# Side-chain requirements for a minibinder against UPF0237 protein Tph_c12910

A glutamine stood out in the binding site of Tph_c12910, a UPF0237 protein from Bacillota, because it hydrogen-bonded to both a strand and a helix of the 94-residue starting minibinder. All structures and outcomes here were computed rather than measured, so every statement about binding is a prediction from a modelled interface.

Target sequence: MREVVTRAKIAELPDRAELKVAAGTIFTRAARELIKEKGIVLRFIEEGVLTPQQKPQQADGEIERGIVTVIGHDRVGIIAQIAGILAEANVNILDISQTVLQGFFAMIMIVDLSSSRVGFTELRQKLEETGEKMSLKIGLQHEDAFKYMHRL

Starting binder: DSEEAAILAAILAVLLELKKTGDEEKATKKLYEILKKYKPKGLDPKNISISIEYDPKEKTLSFRLRNKNPNRAGSKFLAEFSELINEVFRKLLQ

Computed backbone of the complex, before any changes:
Amino acid sequence: MREVVTRAKIAELPDRAELKVAAGTIFTRAARELIKEKGIVLRFIEEGVLTPQQKPQQADGEIERGIVTVIGHDRVGIIAQIAGILAEANVNILDISQTVLQGFFAMIMIVDLSSSRVGFTELRQKLEETGEKMSLKIGLQHEDAFKYMHRL
Amino acid sequence: DSEEAAILAAILAVLLELKKTGDEEKATKKLYEILKKYKPKGLDPKNISISIEYDPKEKTLSFRLRNKNPNRAGSKFLAEFSELINEVFRKLLQ
């Protein structure tokens, strides 16, 4: 049975929690806004006994992506710290976009999670903990969450 | 060391000119030339794009680096190059 997820369901979750959703889950507008506000990570649970879904012969270049976000006061070594964590996890950087404004720092990295040595939740936690130590808000979102939000 | 110092000096010249003239296209092209000169051997510069913008009223520097075909050396270089740009910018505006 497919459900409509309302604001109340999202409010029950801790900030930055992962919410596992099936294909076809409907989110109200208020739920989507609270998801963004709390930084909720949507994780698709494929309705798992998908019929013989033989993935087509996969071409090289299918990439599992993550989005690293950083916001806070600018300080020396932010990119180096994050890059070190990513390199240790065997996660390559695809794209860096950033803005620096009088002591303020905002950045988005697109990263390649395909060969990560660690699980998504572990990587996210390490990035978040590093952010706390640096007085920055650092987040990690999996690209699959955006794919399923778009389908909604 | 001497290569990093050369990169910092080249970036400094670009950002000083950008601050003085506001010519973002020229700054972008010069940053790309610096990137091509100092990139690791395994990195194909055709896969890299760079842009930089500076707003003198808001004292805001924005840049983007993208690599279509990353490997570990390319990923490390993108992060290191971005940090060097930030290091020069912090000194210019402090």

The binder's second strand paired with a target strand, with backbone hydrogen bonds from L61, F63, L65 and N67 to target V100, Q98, I96 and L94, respectively. On the binder's third helix, N86 hydrogen-bonded to that same glutamine, Q98, while S75 and E83 bonded to the target backbone and R90 formed a salt bridge with target D74. Each step edited the best design so far, called the reference.

## 1. R66Y and N71P

Together, R66Y and N71P greatly reduced predicted binding. Binder R66 had rested against target D95, while N71, in the following loop, had grazed target N92. The variant could not be placed reliably. Losing a positive charge beside the aspartate or stiffening the loop could each have been responsible.

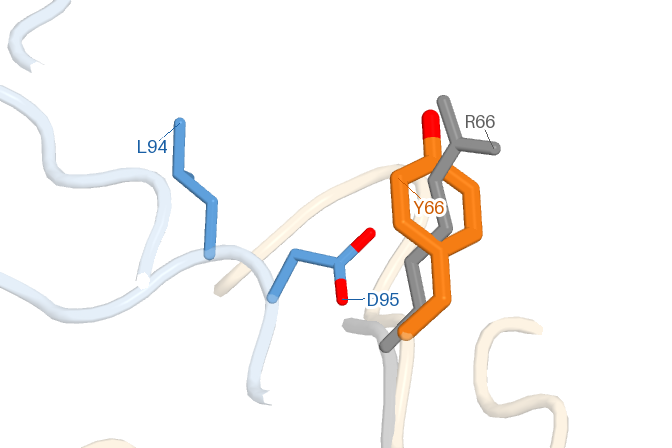
R66Y is overlaid on the earlier pose near target L94 and D95, with the old side chain gray, the new one orange and target residues blue. Here and below, any dashes link polar atoms that lie close in one sampled model; a bond that most other predictions lack is treated as absent in the text.

## 2. R64Q and S75L

R64Q with S75L also left predicted binding sharply reduced. Binder R64 had formed a salt bridge with target D95, and S75 had fitted against target N92 and I93, bonding to the latter's backbone. No dependable pose emerged. Glutamine lacks the charge and leucine may have crowded the serine's site, but these effects were not separated.

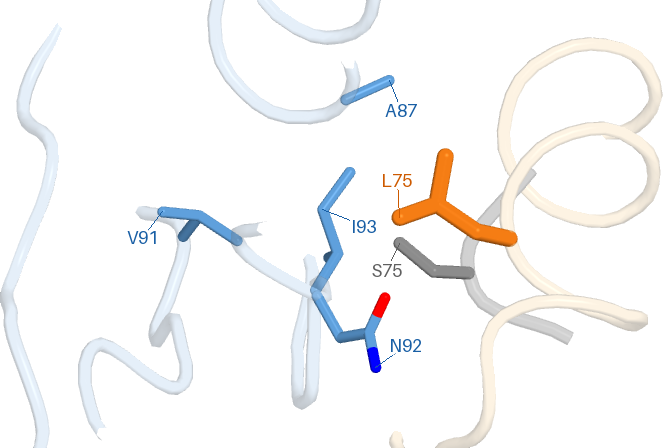
S75L is overlaid on the earlier pose beside target N92 and I93.

## 3. K59M and A79F

After K59M and A79F, predicted binding was much reduced. Binder residue 59 kept its contact with target Q102. Where A79 had only skimmed the target, phenylalanine pressed against target I79, A83, L86, I93 and M109, but binder E83 lost its packing and hydrogen bond with target G77. The ring may have displaced the helix despite suiting the hydrophobic surface chemically.

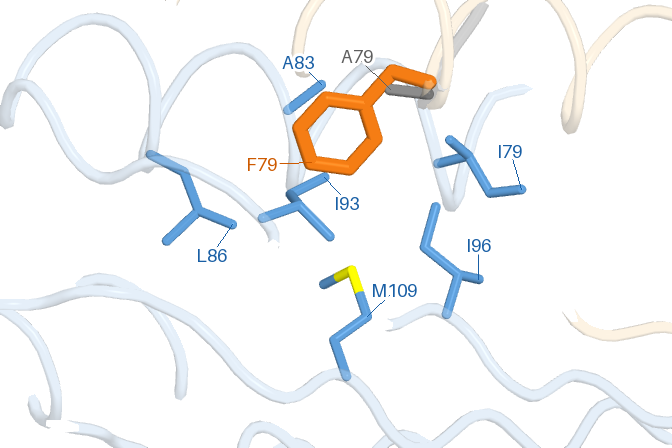
A79F is shown among target I79, A83, L86, I93, I96 and M109.

## 4. E58Q and L65P

Combining E58Q and L65P reduced predicted binding severely. Binder E58 had lain at the margin near target L101 and Q102, whereas L65 had paired with target I96. Proline has no amide hydrogen and distorts strands, making it the likelier reason that the complex could not be modelled with confidence.

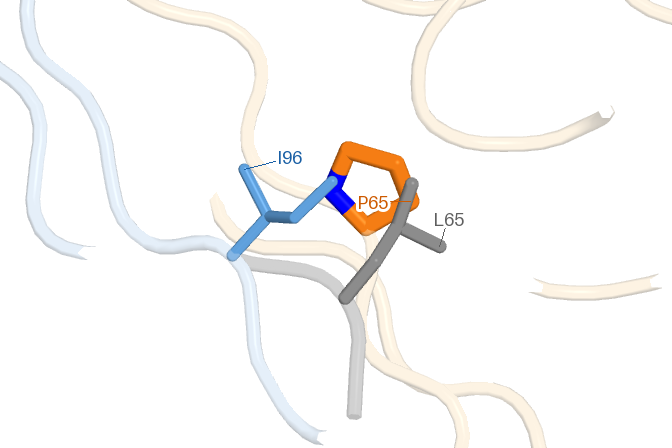
L65P is superimposed on the earlier pose opposite target I96.

## 5. L65K and L78D

L65K and L78D caused a large reduction in predicted binding. Binder L65 had belonged to the paired strand, and L78 had lightly touched target I93, L94 and I96. The variant's position was uncertain, plausibly because two charges had entered a nonpolar neighbourhood.

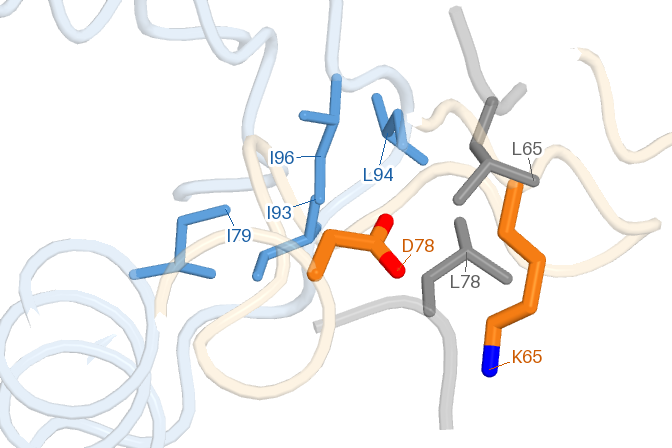
L65K and L78D are overlaid on the earlier pose near target I79, I93, L94 and I96.

## 6. S75V and E83F

With S75V and E83F, predicted binding was again greatly reduced. Binder S75 had bonded to the target backbone at I93, and E83 at G77 and I79. Neither new side chain can form such bonds, a possible explanation, although there was no trustworthy pose to inspect.

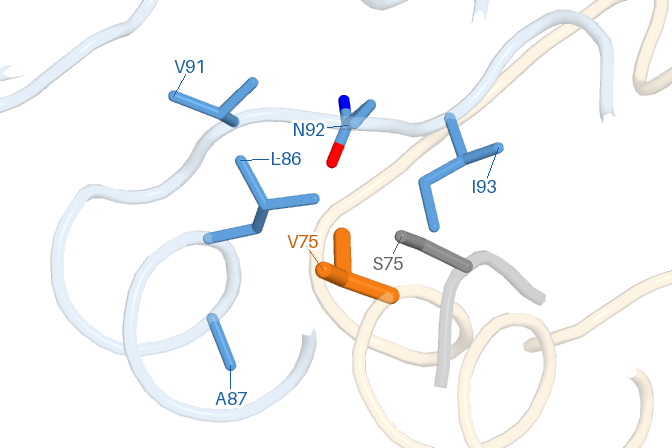
S75V is shown with target L86, A87, V91, N92 and I93.

## 7. R72H and S75N

The pair R72H and S75N reduced predicted binding. Binder residue 72 lost its hydrogen bond to target N90 and only brushed A87 and N92. Binder N75 retained the serine's contacts and added a hydrogen bond to target N92, which apparently did not offset the lost bond or its own extra bulk.

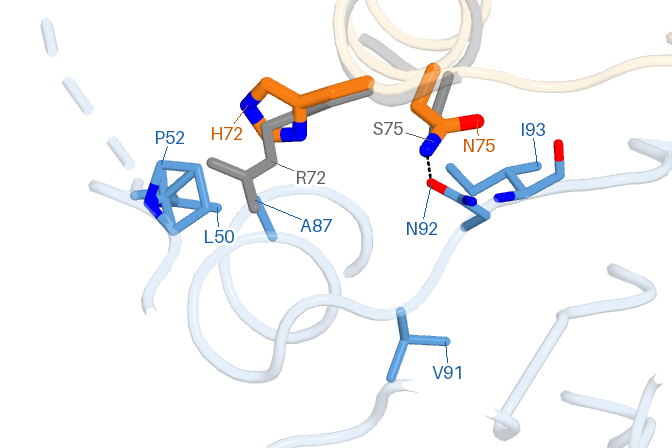
R72H and S75N appear near target A87, N92 and I93, with the old binder laid onto the new pose.

## 8. N71S and R72Q

The pair N71S and R72Q improved predicted binding, and both edits entered the reference. Binder S71, like the asparagine, hardly met target N92. Q72 exchanged the bond to target N90 for hydrogen bonds to N92, one through its backbone, and binder E83 gained packing against target I79. The contacts pointed to Q72, though neither edit was tested alone.

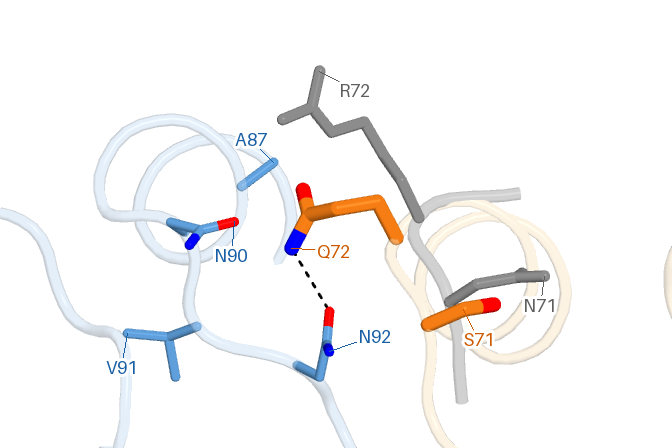
R72Q and N71S appear near target N90 and N92, with the old binder laid onto the new pose.

## 9. A73E and N86H

Adding A73E and N86H greatly improved predicted binding, and this variant became the reference. Binder residue 73 had no persistent target contact before or after. H86 gave up the bond to target Q98, instead hydrogen-bonding to D74 and packing against F105, as suits a ring that is both polar and aromatic.

Binder L78 also settled against target I93, and S82 against target I79 and I96, while binder F63, R64 and P70 lost some packing. A better-seated helix was a plausible cause, but a contribution from E73 could not be excluded.

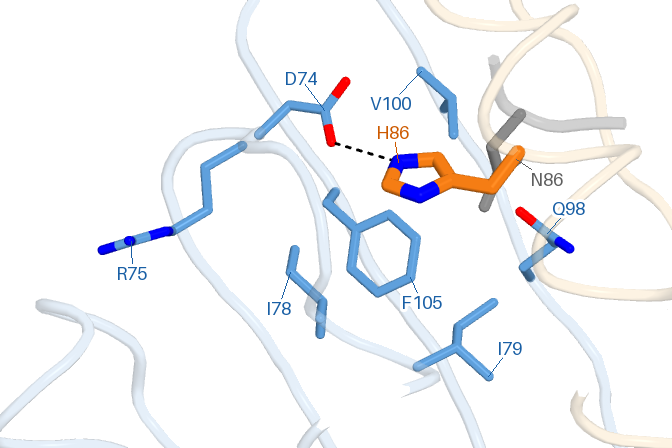
N86H is shown with target residues including D74, Q98 and F105.

## 10. R64H and L93Q

R64H and L93Q left predicted binding essentially unchanged and were not kept. Binder H64 replaced the salt bridge to target D95 with a hydrogen bond and packing against D95 and S97. Binder residue 93 shifted from target V100 to Q102. The salt bridge therefore seemed replaceable, unless opposing effects cancelled.

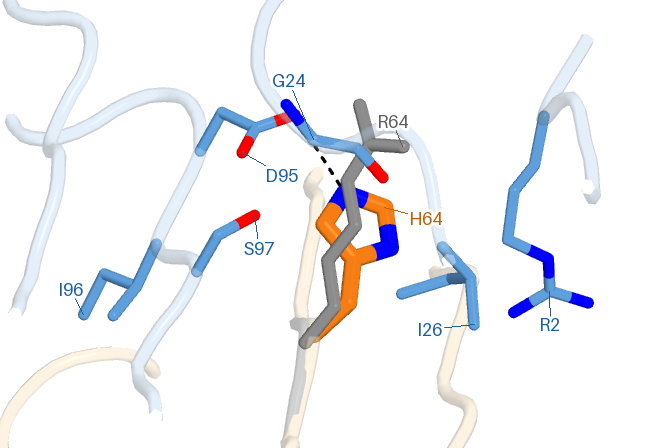
R64H appears beside target D95 and S97, with the old binder laid onto the new pose.

## 11. R66P and A79K

Under R66P and A79K, predicted binding was steeply reduced. Binder R66 had contacted target D95, and A79 had faced target I79, A83, I93 and I96. No reliable placement was found. Proline may have disturbed the strand, or lysine may have been too long and too charged for that hydrophobic patch.

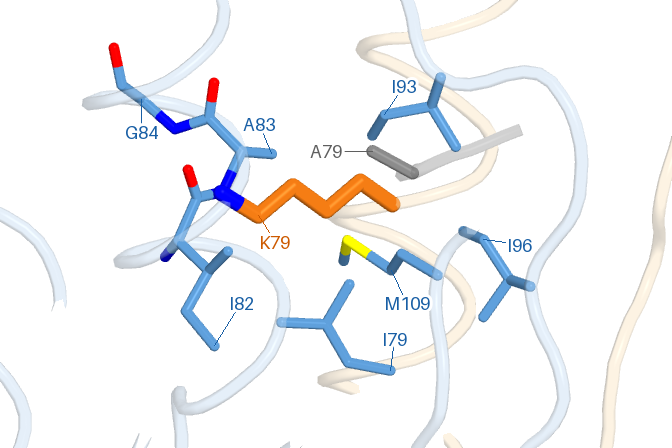
A79K is overlaid on the earlier pose among target I79, A83, I93 and I96.

## 12. F63L and A79G

F63L and A79G resulted in reduced predicted binding. Binder L63 kept the backbone bond to target Q98 and added packing there, while G79 no longer reached target I93. Binder L78 and S82 lost packing against target I93 and I96, respectively, suggesting that glycine loosened the helix, although F63L may also have mattered.

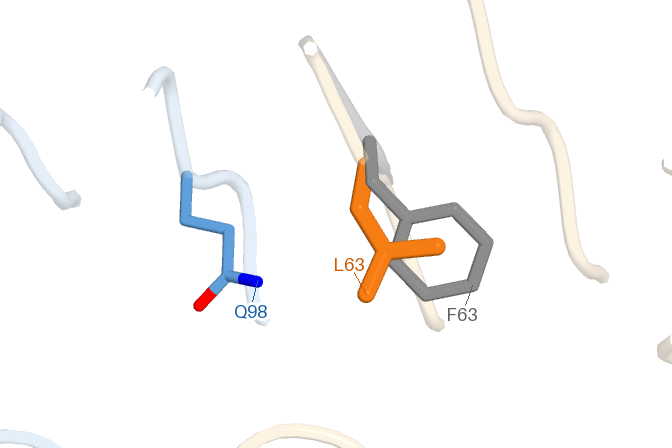
F63L is shown opposite target Q98.

## 13. Q72N and L78I

Following Q72N and L78I, predicted binding was about the same, and the reference stood. Binder Q72 had by then only grazed target N90 and N92, whereas N72 hydrogen-bonded to both. I78 kept the leucine's packing against target I93 but not L94. These conservative edits seemed tolerated, with no net benefit from the added bonds.

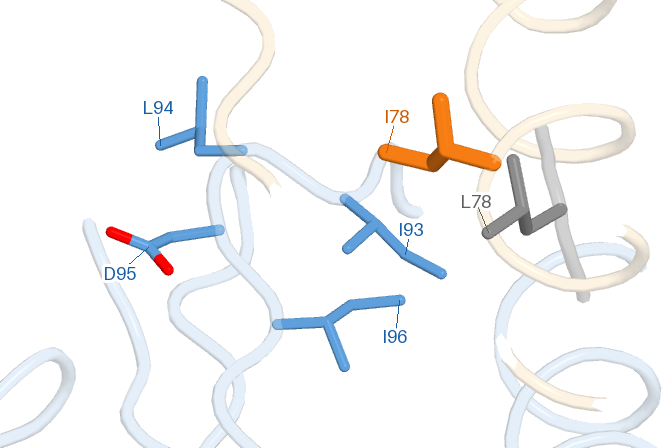
L78I is shown beside target I93, L94, D95 and I96.

## 14. S62H and L78Y

S62H combined with L78Y reduced predicted binding. Binder H62 preserved the hydrogen bond and packing with target T99, but Y78 lost the hold on target I93 and L94 and merely skimmed I96. Binder F89, R90 and L93 also lost packing, so the bulky tyrosine may have shifted the helix.

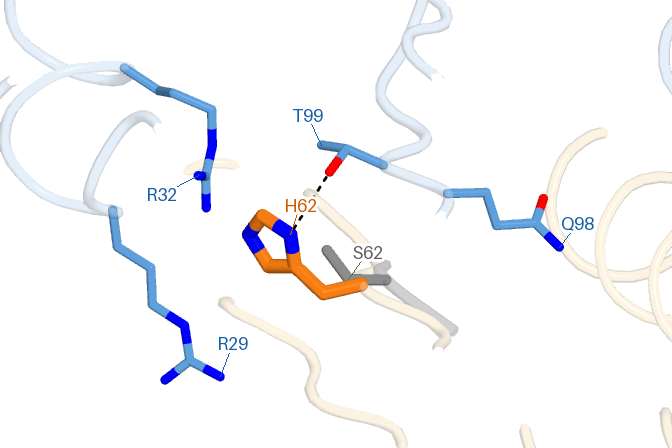
S62H appears near target Q98 and T99, with the old binder laid onto the new pose.

## 15. L78R and R90E

With L78R and R90E, predicted binding was reduced. Binder R78 traded hydrophobic packing for hydrogen bonds to target N92 and the I93 backbone. E90 lost the salt bridge and the packing along target D74, R75 and V76, and placed a negative charge near D74. Either change could have been costly.

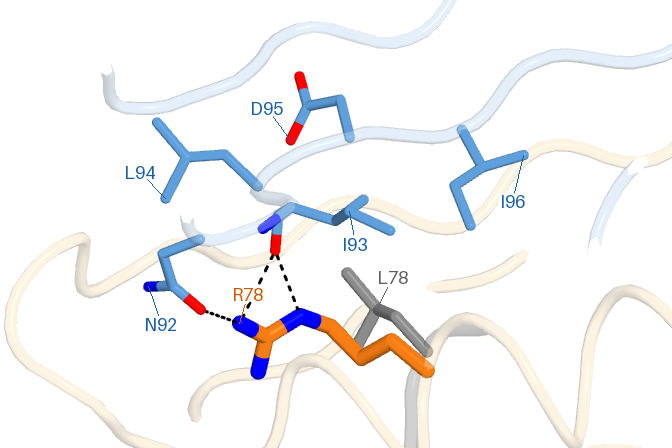
L78R is shown with target N92, I93, L94, D95 and I96.

## The final design and what the predictions favored

The best design came from step 9. It carried N71S, R72Q, A73E and N86H, and its predicted binding was greatly improved over the start, with a confidently modelled interface.

Final binder: DSEEAAILAAILAVLLELKKTGDEEKATKKLYEILKKYKPKGLDPKNISISIEYDPKEKTLSFRLRNKNPSQEGSKFLAEFSELIHEVFRKLLQ

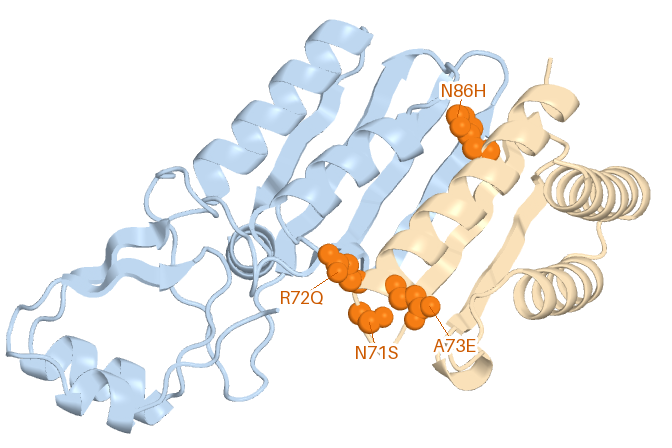
The final complex is shown with the target pale blue, the binder pale orange and side chains that differ from the start as orange spheres.

Because edits came in pairs, preferences at single positions remained inferences. The predictions favored an unbroken binder strand from L61 to N67, paired with target V100 to L94, with arginine or histidine at 64 to engage target D95.

On the binder helix they favored an amide at 72 near target N92, serine at 75 against the target I93 backbone, leucine or isoleucine at 78, and alanine at 79 facing the hydrophobic patch. Further along, the favored arrangement had E83 bonding to the target backbone, H86 between target D74 and F105, a positive R90 beside D74, and nonpolar F89 against target V100.

Binder changes to avoid, by these predictions, were proline in the paired strand, larger residues at 75, charged or aromatic residues at 78, bulk or glycine at 79, and a negative charge facing target D74.